# Editing a nanobody against fish erythropoietin

A tryptophan sits on one helix of erythropoietin from a bony fish (Osteoglossocephalai), its broad ring surrounded by charged neighbours. Together with a nearby arginine and a phenylalanine farther along the surface, it marks the site this nanobody is modelled against. Every structure here is computed, as is every verdict on whether binding rises, falls or holds; nothing is measured.

Target sequence: MFHGSGLFALLLMVLEWTRPGLSSPLRPICDLRVLDHFIKEAWDAEAAMRTCKDDCSIATNVTVPLTRVDFEVWEAMNIEEQAQEVQSGLHMLNEAIGSLQISNQTEVLQSHIDASIRNIASIRQVLRSLSIPEYVPPTSSGEDKETQKISSISELFQVHVNFLRGKARLLLANAPVCRQGVS

Starting nanobody: QVQLQESGGGLVMTGGSLRLSCAVSGRIGDLFIIAWFRQAPGKEREFVSGMSLKDGTTYSADSVKDRFTISRDKTKNTVYLQMNSLKPEDTAVYYCAAGFEVPDEPYDDLRMYDYWGQGTQVTVSS

In silico complex, binder last:
């Protein structure tokens, strides 16, 4: 992860930090209040989706992550395994929410859909700032054992908020770069 | 798996006291809220009192906050509801529930709770 103690390497790191907004790595975002904001927006989106009526069926069942946490299983995973579970879940949620048909949607509901997509992208940036491994597409037959199928927009957003406030938050709370120097 | 089991319900006279227990089996994280809800016949399930496991902050419904106290014994992994000055209106099935905290949201929203016990009956007689 880090390179040796060469002065040249240290100088290059400083130069990258002084050019924000250019393909430079983000500073670690260890303040979980950033995720709190995204959780709050997902909570509000789920509440809004409850106002959707019979037009709120998803034309094709969508695959989403399981949201309940078994802490013994979770804590037995290494960071790479936890990261892959969260990254896979975010990928599934991004695909499912992005597949929603706009017809018969109010501007309010569409606004929540759009925000959710942007927020998933922002969450991925937070994960990148913490050096958490990137999403790796499924290779083993594409079967993710931690999934379920749903057909309701309300259920989709319930899964979304529950995933963020559970597994995603647990991963961010335990990010190794944020736990350095903390006992 | 997180499992919740209530105990301590029963019949009590008006003005009496009961202490309900919610035994938590399985590992839980400090991001959880544990709360008591109750449901009287013909009524919707309503919030009674809740506690954040992160910092021990508690919140109780206005109707019970002067009479009911939620507390925790970390060594027994048990959450208690001490109910004093009981009234016939407190008659209900009491449920223990747990879920992950949602920032800046009140604890009384049922959507917050993913784990539920079976309930224990409390009956307050005149």
């Amino acid at each position: 992860m880090f390179h040796g103690s060469g002065l040249f390497a240290l100088l290059l790191m400083v130069l990258e930090w002084t050019r924000p907004g250019l393909s430079s790595p983000l500073r670690p975002i260890c303040d979980l209040r950033v995720l709190d904001h995204f959780i709050k927006e997902a909570w509000d989106a789920e509440a809004a989706m409850r106002t959707c009526k019979d037009d709120c069926s998803i034309a094709t069942n969508v695959t989403v992550p399981l949201t309940r946490v078994d802490f013994e299983v979770w804590e037995a995973m290494n960071i790479e395994e936890q990261a892959q579970e969260v990254q896979s879940g975010l990928h599934m949620l991004n695909e499912a929410i992005g597949s929603l048909q706009i017809s018969n949607q109010t501007e309010v509901l569409q606004s929540h859909i759009d925000a959710s997509i942007r927020n998933i992208a922002s969450i991925r940036q937070v994960l990148r700032s913490l050096s958490i491994p990137e999403y790796v597409p499924p290779t083993s037959s594409g079967e993710d054992k931690e999934t379920q199928k749903i057909s309701s927009i309300s259920e989709l957003f319930q899964v979304h908020v529950n995933f963020l406030r559970g597994k995603a938050r647990l991963l961010l709370a335990n990010a190794p770069v944020c736990r350095q120097g903390v006992s | 798996q997180v499992q919740l089991q209530e105990s301590g319900g029963g019949l009590v006279m008006t003005g009496g006291s009961l202490r309900l227990s919610c035994a938590v089996s399985g590992r839980i994280g400090d991001l959880f809220i544990i709360a008591w809800f109750r449901q009287a016949p013909g009524k919707e399930r309503e919030f009674v009192s809740g506690m954040s496991l992160k910092d021990g902050t508690t919140y109780s419904a206005d109707s019970v906050k002067d009479r009911f106290t939620i507390s925790r014994d970390k060594t027994k992994n048990t959450v208690y509801l001490q109910m004093n000055s009981l009234k016939p209106e407190d008659t209900a099935v009491y449920y223990c529930a747990a879920g992950f905290e949602v920032p800046d949201e009140p604890y009384d929203d049922l959507r917050m709770y993913d784990y539920w016990g079976q309930g224990t009956q409390v009956t307050v007689s005149s």

Residues are numbered sequentially along each chain, without an antibody scheme. Each mutant is made from the parent, the best design so far, and all edits fall in the nanobody's binding loops, CDR1 to CDR3.

## Around the target's Trp43 and Phe71

Q: In CDR3, Arg111 lies against the target's Trp43 and like-charged Arg50, forms a salt bridge with Glu46 and makes a backbone hydrogen bond to Arg165. What happens to binding if we change arginine 111 to glycine?

A: Predicted binding gets far weaker, and the mutant has no reliable placement on the target. Glycine offers neither charge nor a side chain to cover the tryptophan, and its flexibility may also loosen the loop.

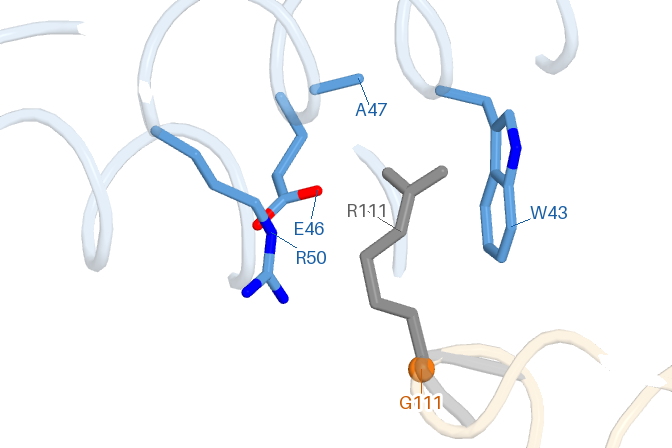
Arginine 111 to glycine on the parent's pose, with the old side chain gray, the new residue orange and the target's Trp43, Glu46 and Arg50 blue. Dashes in these pictures mark polar contacts in a single prediction; the description keeps to bonds found in a majority of the models.

Q: In CDR1, Arg27 pairs with the target's Glu75 and rests on its Phe71, a ring that the binder's Phe32 also contacts and Ile28 grazes. Does changing arginine 27 to lysine, isoleucine 28 to leucine and phenylalanine 32 to isoleucine sacrifice binding strength?

A: Yes, much of the predicted strength goes, and no convincing complex forms. Charge and hydrophobic character are both retained, so shape may matter, though no single edit can be blamed.

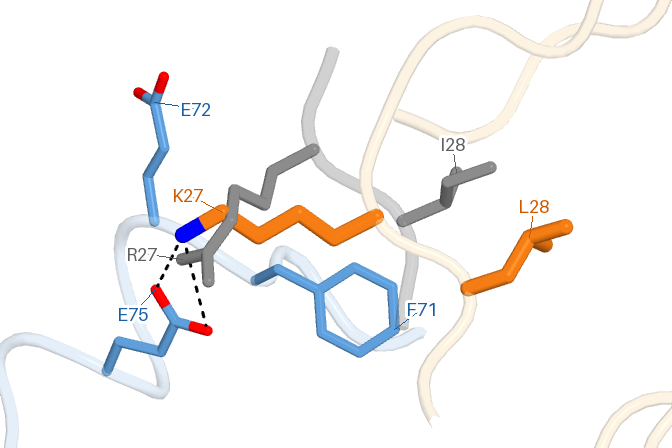
Arginine 27 to lysine and isoleucine 28 to leucine, near the target's Phe71, Glu72 and Glu75.

Q: The binder's Pro103 sits against the target's Asp36 and Ile39. Is the binder improved by proline 103 to arginine, with isoleucine 28 to proline beside the target's Phe71 and arginine 111 to histidine at its Glu46?

A: It appears not; modelled binding worsens sharply, leaving the pose uncertain. Histidine is short and mostly neutral, so it probably cannot keep the salt bridge, and adding or removing prolines could reshape both loops.

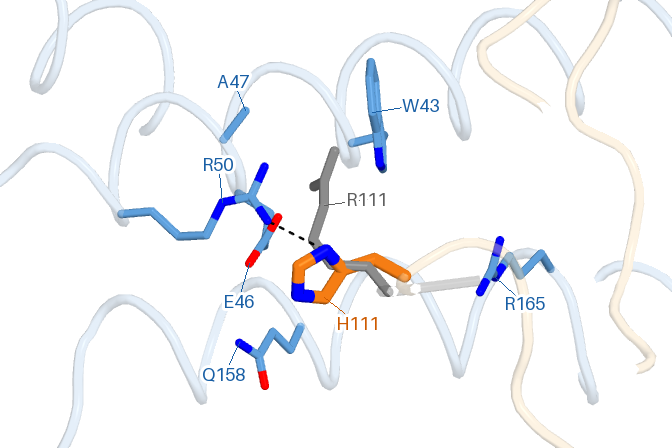
Arginine 111 to histidine, with the target's Trp43, Glu46, Arg50 and Arg165.

## Along the target's Arg165 helix and Arg68 loop

Q: The binder's Phe100 nestles among the target's Val69, Phe71, Arg165, Gly166 and Leu170. What happens with phenylalanine 100 to alanine, plus isoleucine 28 to threonine and proline 103 to glutamate?

A: Computed binding falls steeply, with no dependable pose. Alanine probably leaves a hydrophobic gap, and glutamate could repel the target's Asp36, but these effects cannot be separated.

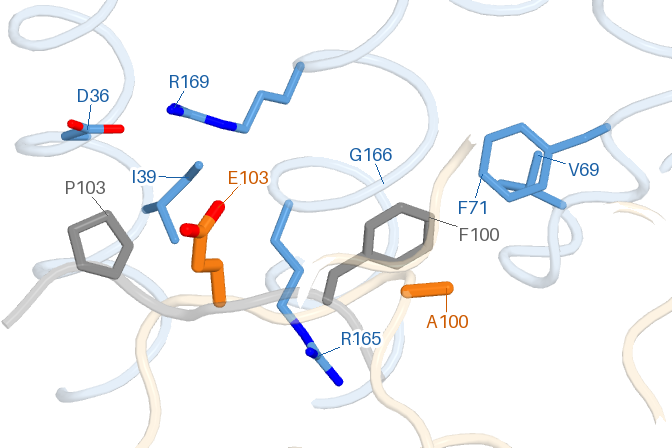
Phenylalanine 100 to alanine and proline 103 to glutamate on the parent's pose, with the target's Asp36, Ile39, Val69, Phe71 and Arg165.

Q: The binder's Gly29 skims the target's Phe71, and Leu31 meets the target's Arg169 and Leu170. Its Tyr115 lies on the target's Arg68 and hydrogen bonds to the Val69 backbone. Do glycine 29 to arginine, leucine 31 to valine and tyrosine 115 to leucine cost binding strength?

A: Yes, the predicted cost is large, and the complex is poorly defined. Valine's shorter reach and the missing tyrosine hydroxyl are plausible causes, as is the added charge.

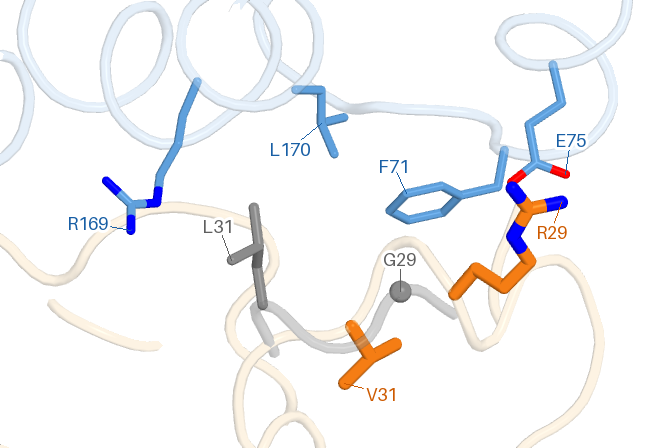
Glycine 29 to arginine and leucine 31 to valine on the parent's pose, with the target's Phe71, Glu75, Arg169 and Leu170.

Q: The binder's Asp114 makes a backbone hydrogen bond to the target's Arg68 and a salt bridge with its Arg165, which the binder's Gly99 just reaches. Is the design improved by aspartate 114 to glycine, glycine 99 to tyrosine and arginine 27 to methionine?

A: Apparently not; expected binding is far worse, with no trustworthy pose. The edits remove the charged partners of the target's Arg165 and Glu75, and tyrosine may crowd the loop. Any of these could contribute.

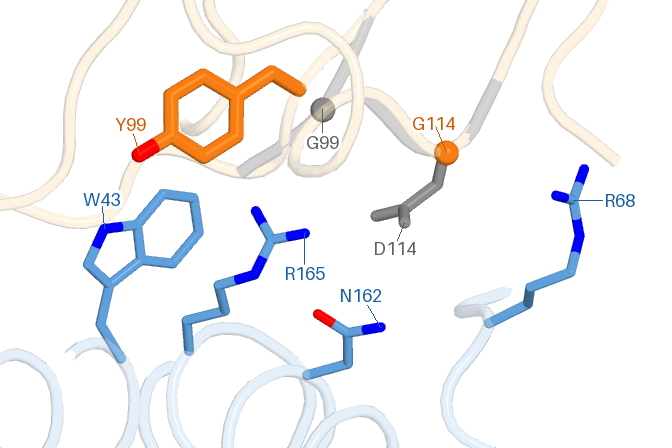
Aspartate 114 to glycine and glycine 99 to tyrosine on the parent's pose, with the target's Trp43, Arg68, Asn162 and Arg165.

## Between the target's Trp43 and Arg165

Q: The binder's Met112 leans on the target's Trp43 and makes a backbone hydrogen bond to Arg165. What happens if we go with methionine 112 to glutamine?

A: Predicted binding gets weaker. Glutamine keeps both interactions, so the contacts alone do not explain the drop. A polar amide may suit the tryptophan ring less well than methionine does.

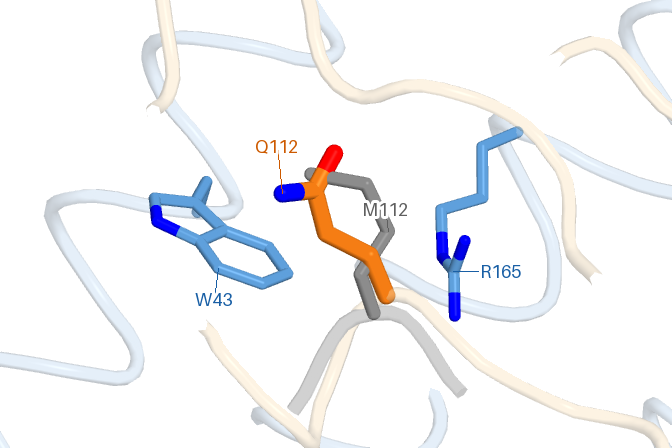
Methionine 112 to glutamine, beside the target's Trp43 and Arg165.

Q: The binder's Val102 also touches the target's Trp43 and Arg165. Does valine 102 to tyrosine, together with phenylalanine 32 to isoleucine and arginine 111 to glutamine, sacrifice strength?

A: Yes, a great deal in the model, which cannot place this mutant reliably. Glutamine cannot form the salt bridge with the target's Glu46, and tyrosine may be too bulky, though neither edit is isolated here.

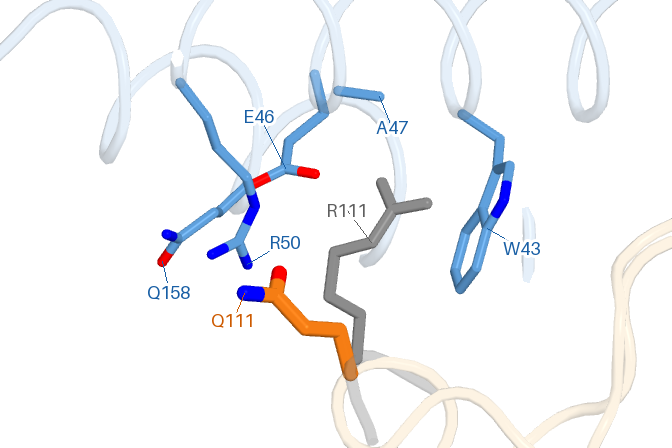
Arginine 111 to glutamine on the parent's pose, with the target's Trp43, Glu46 and Arg50.

Q: Is the binder improved by methionine 112 to leucine, at that same contact with the target's Trp43?

A: It appears not; predicted binding stays about level, and the parent is kept. Leucine preserves the ring contact and backbone hydrogen bond, while the binder's Val102 gains a contact with the target's Ile39. A similarly sized hydrophobic side chain seems an adequate substitute.

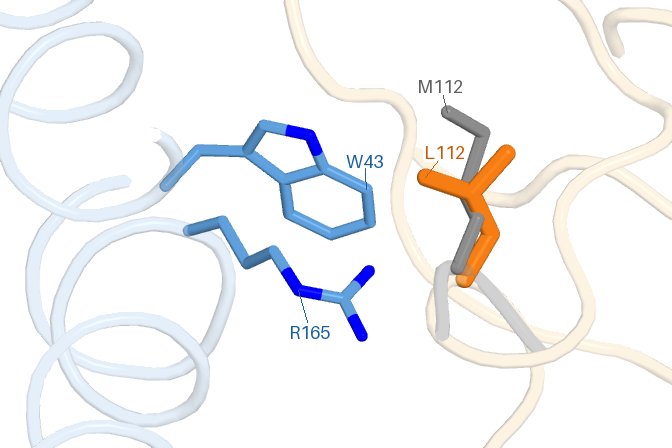
Methionine 112 to leucine, beside the target's Trp43 and Arg165.

Q: What happens with valine 102 to histidine alone, replacing the small side chain against the target's Trp43 and Arg165?

A: Computed binding gets much weaker, and no clear pose emerges. A larger, polar ring probably fits this space poorly.

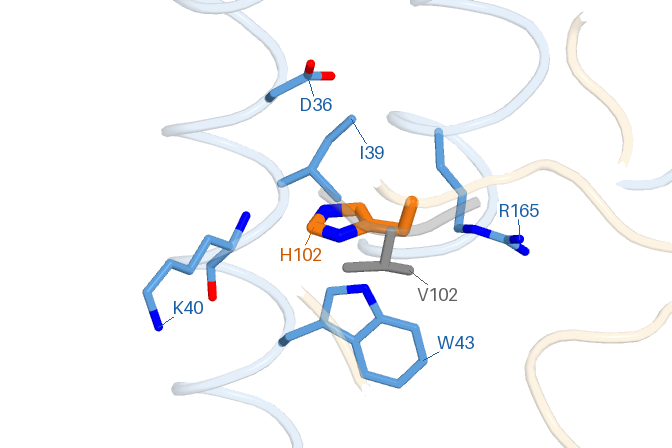
Valine 102 to histidine, with the target's Ile39, Lys40, Trp43 and Arg165.

Q: Does valine 102 to leucine, in the same spot, sacrifice binding strength?

A: Yes, the predicted loss is again large and the placement uncertain. Leucine is hydrophobic and only one carbon bigger, so this position seems to select for size or branching.

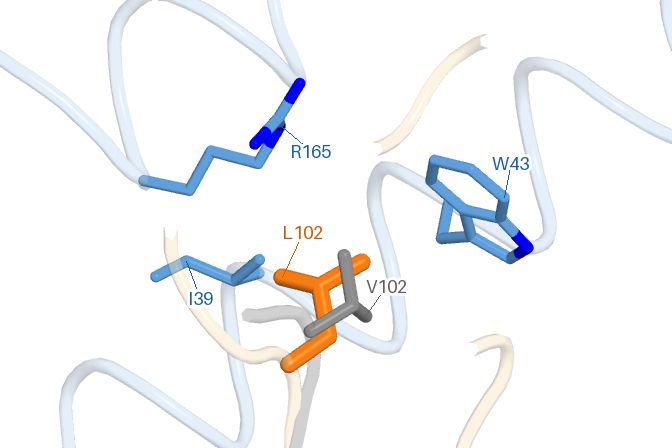
Valine 102 to leucine, with the target's Ile39, Trp43 and Arg165.

Q: The binder's Lys54, in CDR2, sits near the target's like-charged Arg169, while its Asp104 has no lasting target contact. Is the design improved by lysine 54 to serine, aspartate 104 to glutamate and methionine 112 to phenylalanine?

A: It seems not; modelled binding is far worse, without a credible pose. Phenylalanine might crowd the target's Trp43 and outweigh any relief from repulsion, but the other edits could also be responsible.

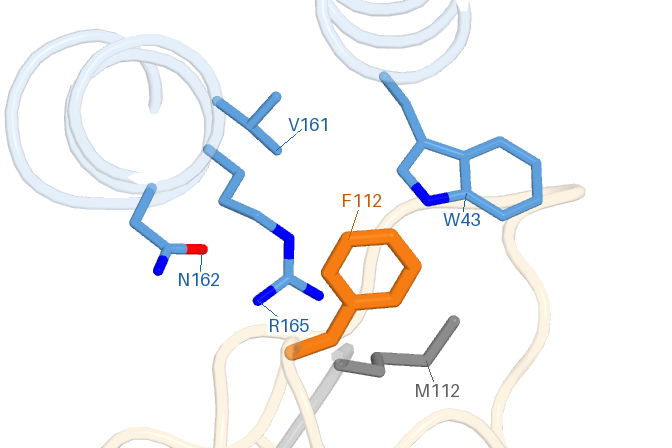
Methionine 112 to phenylalanine, with the target's Trp43, Val161, Asn162 and Arg165.

## The Phe71 patch and the edges of the interface

Q: The binder's Gly29 brushes the target's Phe71, and its Phe32 rests against that ring. What happens with glycine 29 to phenylalanine and phenylalanine 32 to leucine, plus methionine 112 to leucine at the target's Trp43?

A: Predicted binding improves, and this mutant becomes the parent. The new Phe29 reaches the target's Phe71, Trp74, Glu75 and Leu170. Both leucines keep their predecessors' contacts, and the binder's Val102 again picks up the target's Ile39. Since Leu112 alone is neutral, added hydrophobic coverage by CDR1 is a likely reason, though neither CDR1 edit is tested separately.

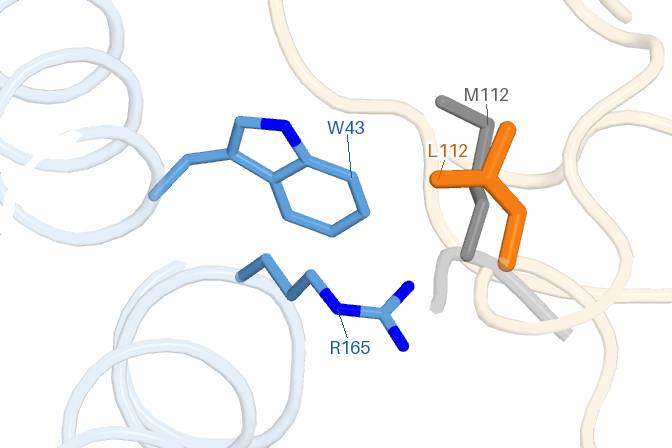
Methionine 112 to leucine, with the target's Trp43 and Arg165.

Q: In CDR2, Ser52 has no consistent contact with the target. Does serine 52 to arginine sacrifice strength?

A: No, predicted strength is roughly preserved, and the edit is not carried forward. Arginine finds no steady partner either. Elsewhere, backbone hydrogen bonds appear from the binder's Arg27 and Glu101 to the target's Glu75 and Arg169, respectively, and the binder's Lys54 is no longer close to that arginine, all without net benefit.

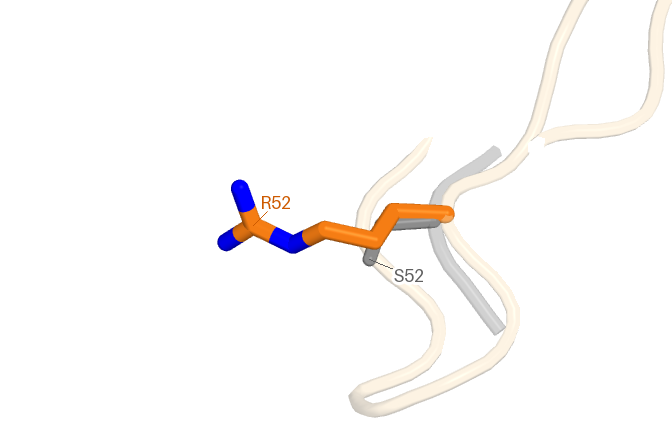
Serine 52 to arginine, with no target residue near enough to draw.

Q: In CDR3, Tyr107 likewise lacks a stable target contact. Is the binder improved by tyrosine 107 to leucine?

A: It appears so; computed binding improves, and the edit is kept. Leucine itself stays out of steady contact. The binder's Gln3 now meets the target's Phe71, while its Ile28 touches the target's Glu75 and its Arg27 adds a backbone hydrogen bond there. The binder's Gln1, Val2 and Asp109 lose interactions with the target's Asp70, Phe71 and Trp43, respectively. These shifts do not clearly explain the gain, which may come indirectly through loop shape.

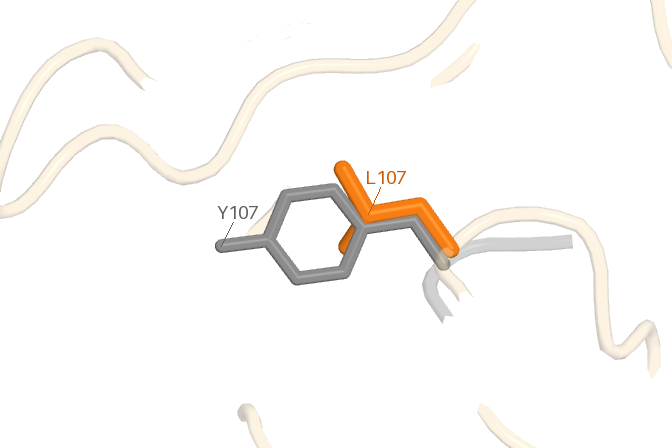
Tyrosine 107 to leucine, with no target residue near enough to draw.

## What this target wants from a binder

The best design carries glycine 29 to phenylalanine, phenylalanine 32 to leucine, tyrosine 107 to leucine and methionine 112 to leucine. It is predicted to bind far better than the start, with a confidently modelled interface.

Final nanobody: QVQLQESGGGLVMTGGSLRLSCAVSGRIFDLLIIAWFRQAPGKEREFVSGMSLKDGTTYSADSVKDRFTISRDKTKNTVYLQMNSLKPEDTAVYYCAAGFEVPDEPLDDLRLYDYWGQGTQVTVSS

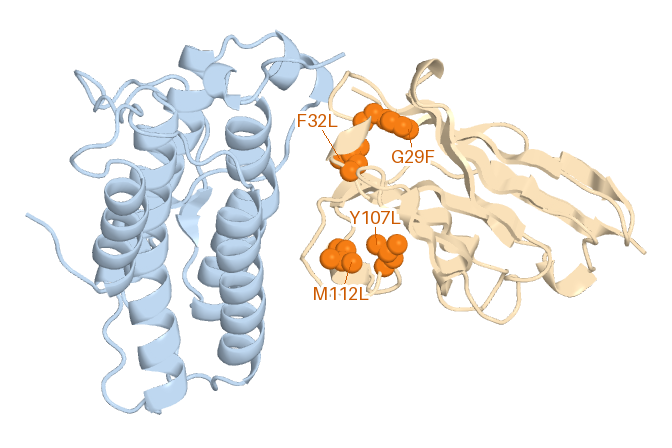
The whole final complex, with the target pale blue, the binder pale orange and the side chains that differ from the start as orange spheres.

Around the target's Trp43 and Arg165, the predictions favor a closely fitted CDR3. Single edits give the clearest guidance: arginine at 111 to cover the ring and pair with the target's Glu46, compact valine at 102, and methionine or leucine at 112. Away from direct contact, leucine is preferred to tyrosine at 107.

The models also support keeping the binder's Phe100 and Tyr115 as aromatic contacts, Pro103 against the target's Ile39, and Asp114 as the acidic partner of the target's Arg165, although these are only edited in combination. Near the target's Phe71 and Leu170, they favor a hydrophobic CDR1. The binder's Ile28, Leu31 and Leu32 cover that patch in the final model, where Phe29 is no longer among the main contacts.

The predictions argue against histidine or even leucine at binder position 102, a polar amide at 112, and stripping the long, charged side chain from 111.